# Design review: a nanobody against a RelE toxin from the Patescibacteria group

The target is the addiction module toxin RelE from a member of the Patescibacteria group; the sequence used may be only one domain of it. RelE toxins belong to toxin–antitoxin modules, and well-studied members cut messenger RNA on the ribosome. The binder is a nanobody of 122 residues, numbered sequentially along the chain. Structures and outcomes alike are computed: a model scored predicted interfaces, and nothing here was measured.

Target sequence: MQGNYSVQIEDFAERHFIKSFQKKYKAHWDITLRAITAELERIDMLLKTDRAETMCDVGGIRIVKTKFKVVKTKESAKTSGNRCIVAWHPDKQFVYVLLIYGKTDLSGSNETAQWTKLVKENYPQYSKIL

Starting binder sequence: EVQLQASGGGFVQPGGSLRLSCAASGSTFSSYAMGWFRQAPGKEREFVSAIGLSAGGRSYYADSVKGRFTISRDNSKNTVYLQMNSLRAEDTATYYCAPARLNSYTARDGYWGQGTQVTVSS

This is the structural model for those sequences.
């Protein structure tokens, strides 16, 4: 079993979220993003930890939420509020990073409803499985 | 704003080697896979190789170059490299670097920089 998956950051995630992290954390963000990518390349292993959770698993596609901290910060992955939403396509050996958000990026009180809405709006191919 | 400068081309005999470099500025290098593409006169640009975000990330190659070319990236220098060994006449082309989509082996729009000419001839 090879756990190495190809990881691709989608344009919406880069444009709407990564630039904010880059501005806020500068060089620490670059290192953090490489670590996030390395973890996602082994998403099958990451899902065995408390830092990742399958949100749905339909038609061989899994939507996964992961937790992360930015390097050199005092927060834990859990308390940071930082999350990735990814689509894992095991049959193609790909992981697509759909969203990368922090505590202040989602408005309102229901995190799951908010990120689900963003995914459906920006990635219609996943709307039927959420 | 991203600027991409490909360099390292030249004339070489069949069987020879060249190493191409692509230096990027701006934040885009750290967010994307990077790829090499080439275009021979009268032909469409074609995919050559790509490498994922991490320094030890996955490498991808067109079938025509597998085993002969090696892509690498140095994130501390914002630079991607293409080591080209066992060069053949059909490798003659202008080589370009660009941020890439790994699922389709295509360049992302709006990033085409200058290319570097590679000519393989006896």
């Amino acid at each position: 079993m090879q756990g190495n998956y190809s990881v691709q950051i989608e344009d919406f995630a880069e444009r709407h979220f990564i630039k904010s992290f880059q501005k806020k954390y500068k060089a620490h963000w670059d290192i953090t993003l490489r670590a996030i990518t390395a973890e996602l390349e082994r998403i099958d292993m990451l899902l065995k930890t408390d830092r990742a959770e399958t949100m749905c698993d339909v038609g061989g596609i899994r939507i996964v939420k992961t937790k992360f901290k930015v390097v050199k910060t005092k927060e834990s992955a859990k308390t940071s509020g930082n999350r990735c939403i990814v689509a894992w396509h095991p049959d193609k050996q790909f992981v697509y990073v759909l969203l990368i958000y922090g505590k202040t990026d989602l408005s309102g009180s229901n995190e799951t409803a908010q990120w689900t809405k963003l995914v459906k709006e920006n990635y219609p191919q996943y709307s039927k499985i959420l | 704003e991203v600027q991409l400068q490909a360099s390292g081309g030249g004339f070489v005999q069949p069987g020879g080697s060249l190493r191409l470099s692509c230096a990027a500025s701006g934040s885009t290098f750290s967010s994307y896979a990077m790829g090499w593409f080439r275009q021979a006169p009268g032909k469409e640009r074609e995919f050559v190789s790509a490498i994922g975000l991490s320094a030890g990330g996955r490498s991808y190659y067109a079938d025509s170059v597998k085993g002969r070319f090696t892509i690498s990236r140095d994130n501390s220098k914002n630079t991607v490299y293409l080591q080209m060994n066992s060069l053949r006449a059909e490798d003659t082309a202008t080589y370009y670097c660009a941020p890439a989509r790994l699922n389709s082996y295509t360049a992302r729009d709006g990033y085409w920089g200058q290319g570097t000419q590679v000519t393989v001839s006896s």

The site on the target combines a strand (Ser6 to Ile9), an acidic stretch running into a helix (Glu10, Asp11, Glu14), a second helix carrying Asp30, Arg34 and Thr37, and a pair of strand aromatics, Phe94 and Tyr96. In the starting model, the binder's CDR3 covers much of this. Arg101 and Arg108 form salt bridges with target Asp11, while Leu102 and Asn103 make backbone hydrogen bonds to Gln8 and lie against Phe94. CDR1 contributes Ser30, hydrogen-bonded to Asp30, and Tyr32, which reaches Asp11 and Glu14. In CDR2, Leu53 rests on Ile9 and Thr37.

## Trial 1: T28W

Thr28 sits in CDR1 and had no steady contact with the target in the starting design, the first parent. The substitution put a large aromatic side chain there. It was disfavored by the calculation, so the parent stayed as it was. The model gave no reliable placement for Trp28, so the contacts cannot say why.

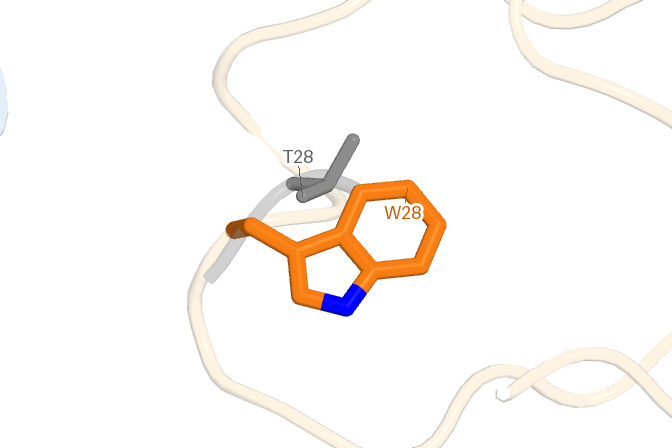
T28W, with the old side chain in gray and the new one in orange, laid onto the parent's pose; no target residue (blue) is close enough to be drawn. Only one of the repeated predictions is pictured each time, with dashes for its possible hydrogen bonds; the text counts only contacts that most of the models share.

## Trial 2: R58T

Arg58, in CDR2, was well occupied in the parent. Its side chain hydrogen-bonded to the backbone of target Asn4 and to Ser6, and lay against Tyr5. Threonine is shorter and uncharged. The calculation favored the substitution, and R58T was carried into the new parent. Thr58 kept only a glancing contact with Gln2, and Ser30 lost its packing against Asp30. On contacts alone this looks like a loss, so they do not explain the gain.

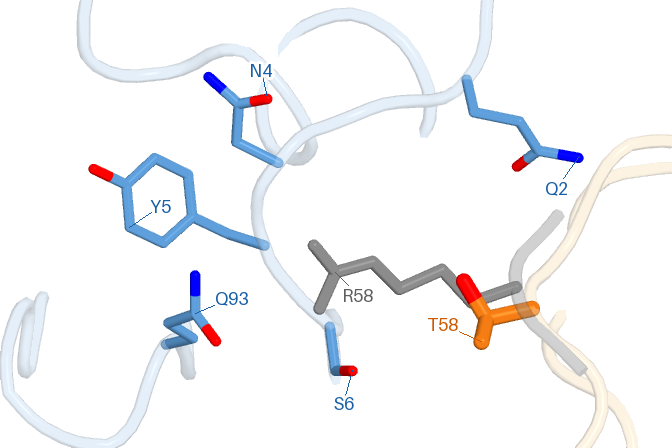
R58T, shown with target residues Gln2, Asn4, Tyr5, Ser6 and Gln93.

## Trial 3: S30H

Ser30 in CDR1 hydrogen-bonded to target Asp30. Histidine is bulkier and still polar. Against the new parent, this substitution was disfavored, and serine was retained. His30 leaned on Asp30 but no longer formed the hydrogen bond. Losing that polar contact is a plausible reason for the poorer result, since packing against a charged side chain may not make up for it.

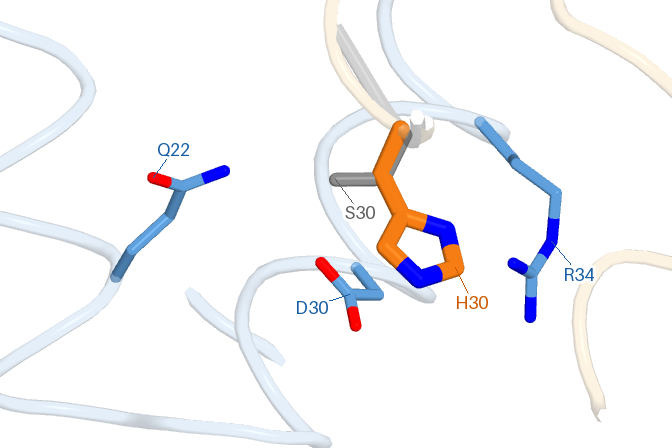
S30H, shown with target residues Gln22, Asp30 and Arg34.

## Trial 4: N103D

Asn103, in CDR3, hydrogen-bonded to target Gln8 through both its backbone and its side chain, and packed against Phe94 and Tyr96. Aspartate is nearly the same size but carries a negative charge. N103D was favored by the calculation and joined R58T in the parent. The backbone hydrogen bond to Gln8 disappeared, but Asp103 bonded to both Gln8 and Tyr96 while keeping its place against the two aromatics. The added polar contact with Tyr96 may account for the improvement.

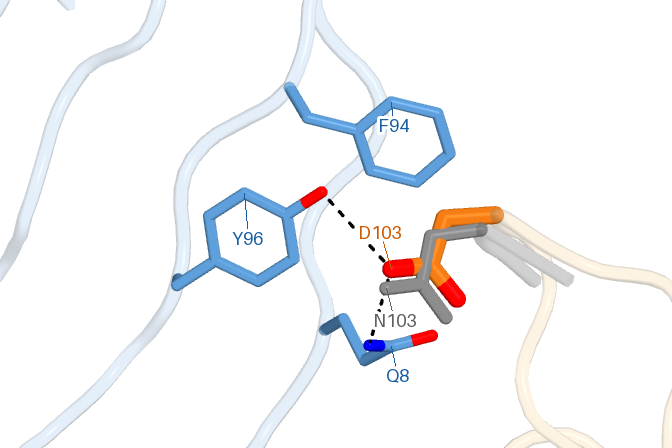
N103D, shown with target residues Gln8, Phe94 and Tyr96.

## Trial 5: D103G

The same position was then changed again. Asp103 now held hydrogen bonds to Gln8 and Tyr96 and packed on Phe94 and Tyr96; glycine has no side chain with which to do any of this. The calculation strongly disfavored the substitution, and the parent was kept. No trustworthy position for Gly103 emerged. The likely reason is simply the loss of the acidic side chain and its contacts.

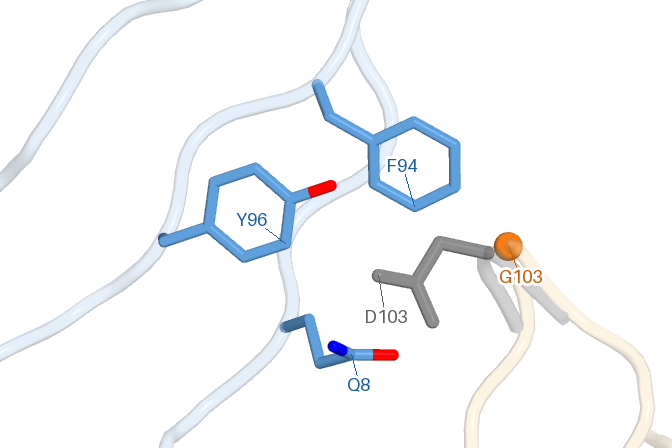
D103G, laid onto the parent's pose, with target residues Gln8, Phe94 and Tyr96.

## Trial 6: Y105F

Tyr105 is also in CDR3, but it had no steady contact with the target. Phenylalanine keeps the ring and drops the hydroxyl. The calculation was indifferent, and tyrosine stayed. Phe105 made no steady contact either, which fits a hydroxyl that was doing little at this interface.

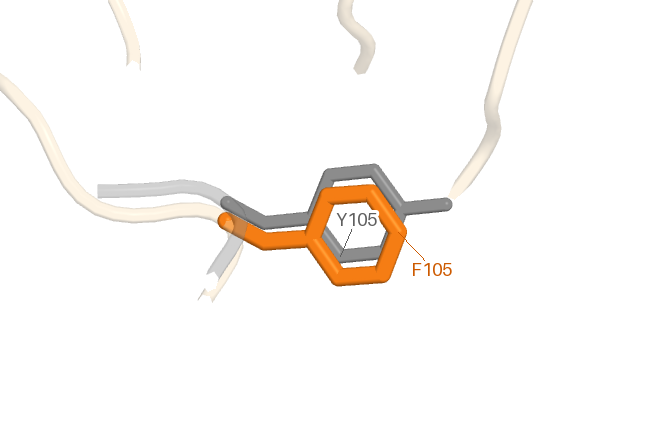
Y105F; no target residue is close enough to be drawn.

## Trial 7: T28W + A100V

Here T28W returned, paired with a CDR3 change, in a parent that now carried R58T and N103D. Thr28 made only marginal contact with target Glu14 and Lys19, and Ala100 had no steady contact. Together the two substitutions were favored by the calculation, and both entered the parent. Trp28 now packed on Glu14, while Val100 still touched nothing steadily. Nearby, Ser27 exchanged its hydrogen bond to Glu14 for backbone and side-chain hydrogen bonds to Gln22, and Asp103 lost its bond to Gln8 but kept the one to Tyr96. The new CDR1 contacts may have helped, but the pair was never separated in this parent, so neither change can take the credit.

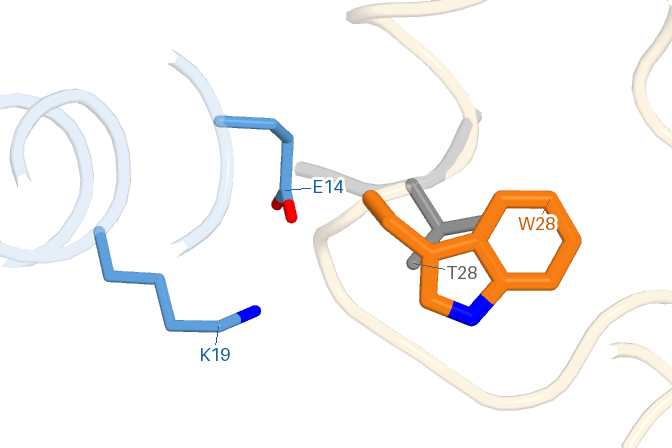
T28W, shown with target residues Glu14 and Lys19.

## Trial 8: T58R

This substitution restored the original arginine at position 58, where Thr58 had no steady contact in the current parent. The calculation put the variant level with the parent, which was left unchanged. Arg58 came near Asn4, Tyr5 and Ser6 without settling into firm contact. Such loose contact is consistent with little net effect.

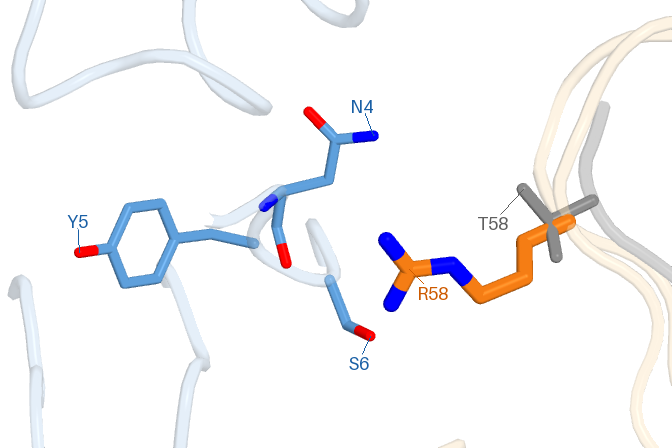
T58R, shown with target residues Asn4, Tyr5 and Ser6.

## Trial 9: D103Y

Asp103 packed on Phe94 and Tyr96 and hydrogen-bonded to Tyr96. Tyrosine offers a larger aromatic surface but no negative charge. It was strongly disfavored by the calculation, leaving aspartate in place. Tyr103 could not be placed with confidence. Bulk, loss of charge, or both may be to blame; extra aromatic surface was evidently not enough.

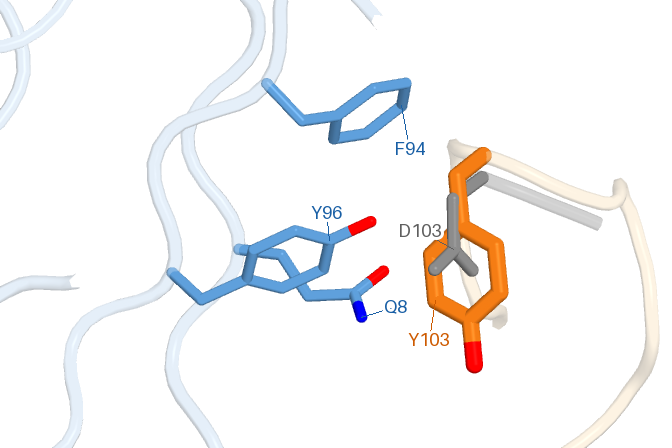
D103Y, laid onto the parent's pose, with target residues Gln8, Phe94 and Tyr96.

## Trial 10: G56T

Gly56 in CDR2 had no steady target contact. Threonine adds a small, branched, polar side chain. The substitution made no real difference to the calculation, and glycine remained. Thr56 found no steady partner, in keeping with a position that lies outside the working interface.

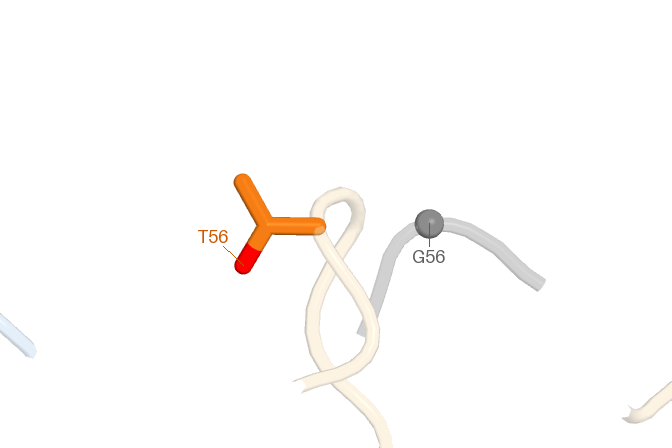
G56T; no target residue is close enough to be drawn.

## Trial 11: D103Q + R108N

Two CDR3 contact residues changed together. Asp103 held Phe94 and Tyr96 as before; Arg108 formed a salt bridge with Asp11 and a side-chain hydrogen bond to the backbone of Ile9. The pair was strongly disfavored by the calculation, and the parent stood. Neither new side chain had a dependable placement. Both replacements are uncharged, so lost charge is a reasonable suspect, but the trial cannot divide the damage between the two positions.

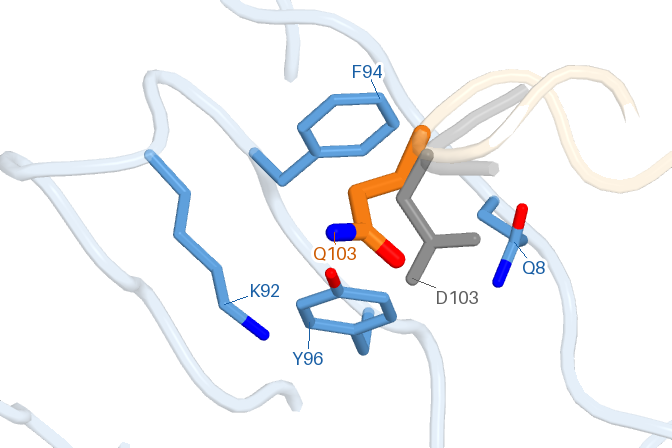
D103Q, laid onto the parent's pose, with target residues Gln8, Lys92, Phe94 and Tyr96.

## Trial 12: D103P + D109N

Asp103 was changed once more, this time alongside Asp109, which had only slight contact with target Arg15. The calculation strongly disfavored the combination, so neither substitution was kept. Pro103 and Asn109 both lacked a confident placement. Proline cannot replace aspartate's charge or its side-chain hydrogen bond, which probably matters, though a contribution from D109N cannot be excluded.

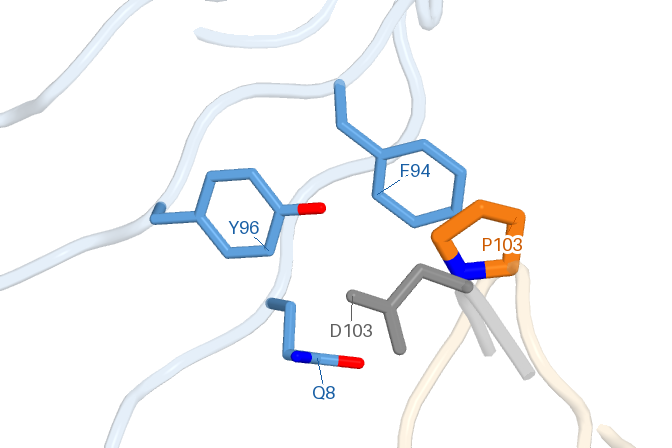
D103P, laid onto the parent's pose, with target residues Gln8, Phe94 and Tyr96.

## Trial 13: D103W

Tryptophan, the largest aromatic side chain, replaced Asp103 beside Phe94 and Tyr96. This too was strongly disfavored by the calculation, and the parent was unchanged. Trp103 had no reliable pose. As with tyrosine, aromatic bulk did not substitute for a compact acidic group.

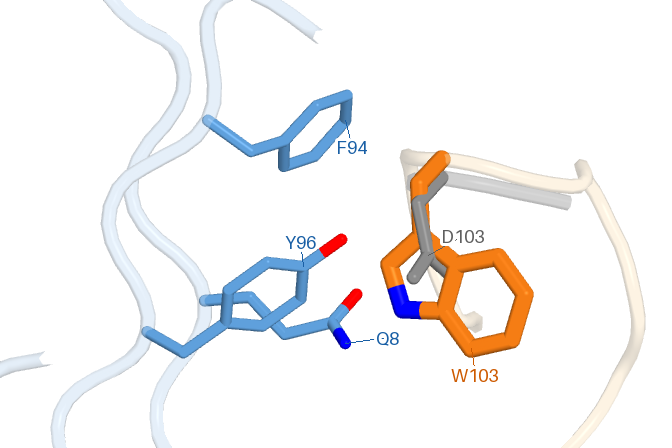
D103W, laid onto the parent's pose, with target residues Gln8, Phe94 and Tyr96.

## Trial 14: D103G

Glycine was tried again, now in the parent carrying T28W and A100V, where Asp103 bonded to Tyr96 but no longer to Gln8. Once more it was strongly disfavored by the calculation, and aspartate stayed. Gly103 was not placed confidently. The loss of the side chain remains the simplest explanation, and the altered CDR1 did not compensate for it.

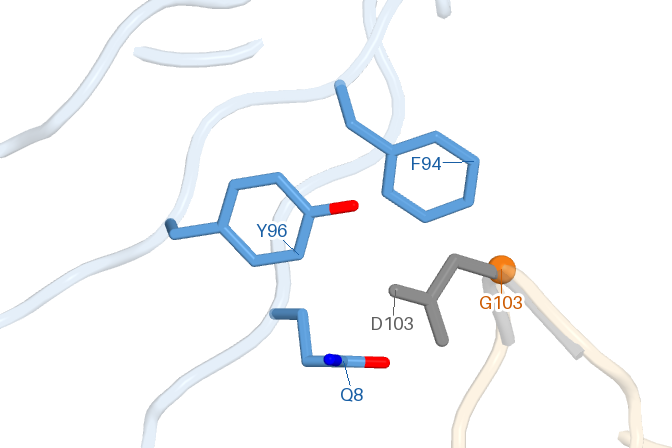
D103G, laid onto the later parent's pose, with target residues Gln8, Phe94 and Tyr96.

## Trial 15: Y32Q

Tyr32 in CDR1 hydrogen-bonded to Asp11 and packed on Glu14. Glutamine remains polar but loses the ring. The calculation strongly disfavored this substitution, and tyrosine was retained. Gln32 only brushed Glu14. Neighboring Ser31 gained a hydrogen bond to Glu14 and packing on Ile18, yet these did not rescue the variant. Loss of the aromatic surface and of the bond to Asp11 is the likely cause.

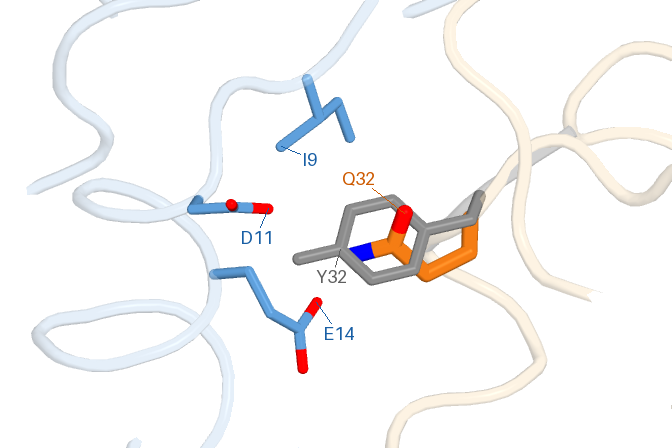
Y32Q, shown with target residues Ile9, Asp11 and Glu14.

## Trial 16: S54Q

Ser54 in CDR2 packed on target Arg34. Glutamine is longer and brings an amide. The calculation scored it about even with the parent, which kept serine. Gln54 still packed on Arg34 and added a hydrogen bond to it. That contact evidently brought little net benefit in the model; the contacts do not show why.

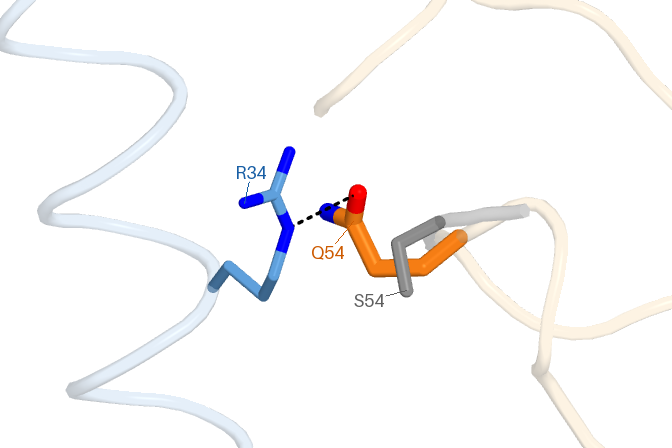
S54Q, shown with target residue Arg34.

## Trial 17: R101N

Arg101 in CDR3 packed on Gln8 and formed salt bridges with Glu10 and Asp11. Asparagine is shorter and neutral. It was strongly disfavored by the calculation, so arginine stayed. Asn101 had little more than a marginal contact with Gln8, and a new hydrogen bond from Ser31 to Glu14 did not make up the difference. Losing a positive charge opposite two acidic residues is the probable reason.

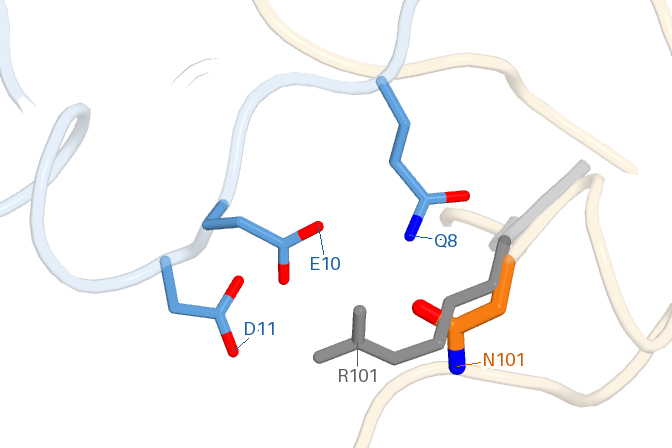
R101N, shown with target residues Gln8, Glu10 and Asp11.

## Trial 18: G56T + T58R

Two CDR2 substitutions already seen singly were combined; neither Gly56 nor Thr58 had a steady contact in the parent. The calculation saw no meaningful change, and the parent was kept. Thr56 skimmed Gln2 and Glu41, while Arg58 hydrogen-bonded to the backbone of Gly3 and Tyr5 and to Ser6. Even with these bonds the result was flat, perhaps because they merely replaced contacts with water.

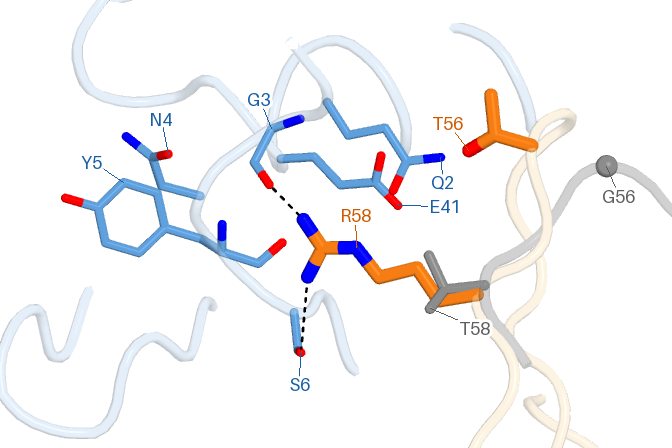
G56T + T58R, shown with target residues Gln2, Gly3, Asn4, Tyr5, Ser6 and Glu41.

## The best design

The overall best is the parent left by trial 7, carrying T28W, R58T, A100V and N103D. The calculation favored it strongly over the starting design, with a confident predicted interface.

Final binder sequence: EVQLQASGGGFVQPGGSLRLSCAASGSWFSSYAMGWFRQAPGKEREFVSAIGLSAGGTSYYADSVKGRFTISRDNSKNTVYLQMNSLRAEDTATYYCAPVRLDSYTARDGYWGQGTQVTVSS

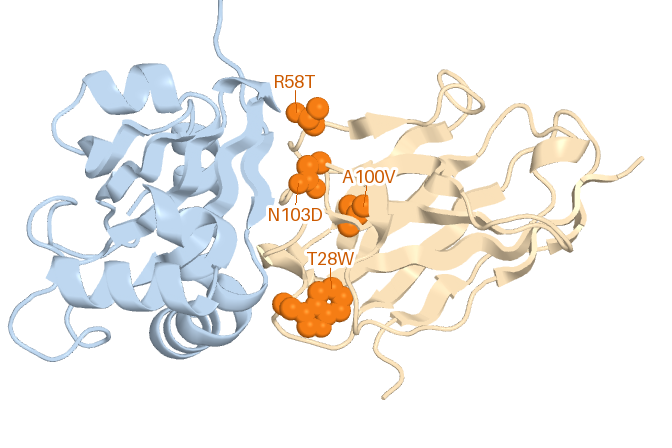
The whole final complex, with the target in pale blue, the binder in pale orange and the side chains that differ from the start as orange spheres.

## What this target wants from a binder

The predictions favor a CDR3 that matches charge to the target's acidic stretch. Position 101 needs a long, positive side chain facing Glu10 and Asp11; neutral asparagine failed there in the model. Arg108 appears to do similar work at Asp11, but it was changed only together with Asp103, so its own weight is unproven.

Position 103, beside Phe94 and Tyr96, is the most demanding. Aspartate was favored over asparagine, while glycine, tyrosine and tryptophan were each strongly disfavored. Glutamine and proline also failed, though each came with a second substitution. A compact acidic side chain is the choice to keep, and aromatic bulk is the thing to avoid.

In CDR1, the predictions favor tyrosine at 32, for its ring and its bond to Asp11, and a small hydroxyl side chain at 30, facing Asp30. Tryptophan at 28 is worth keeping only with a caveat: it was disfavored alone in the starting design and favored later alongside A100V, in a changed parent.

CDR2 is more forgiving. Threonine at 58 was favored over arginine early on, yet restoring arginine later changed little. Substitutions at 54 and 56 were neutral, as was Y105F in CDR3. The broader lesson is that an extra hydrogen bond at the edge does not reliably improve the predicted result, whereas disturbing Tyr32, Arg101 or Asp103 is expected to be costly.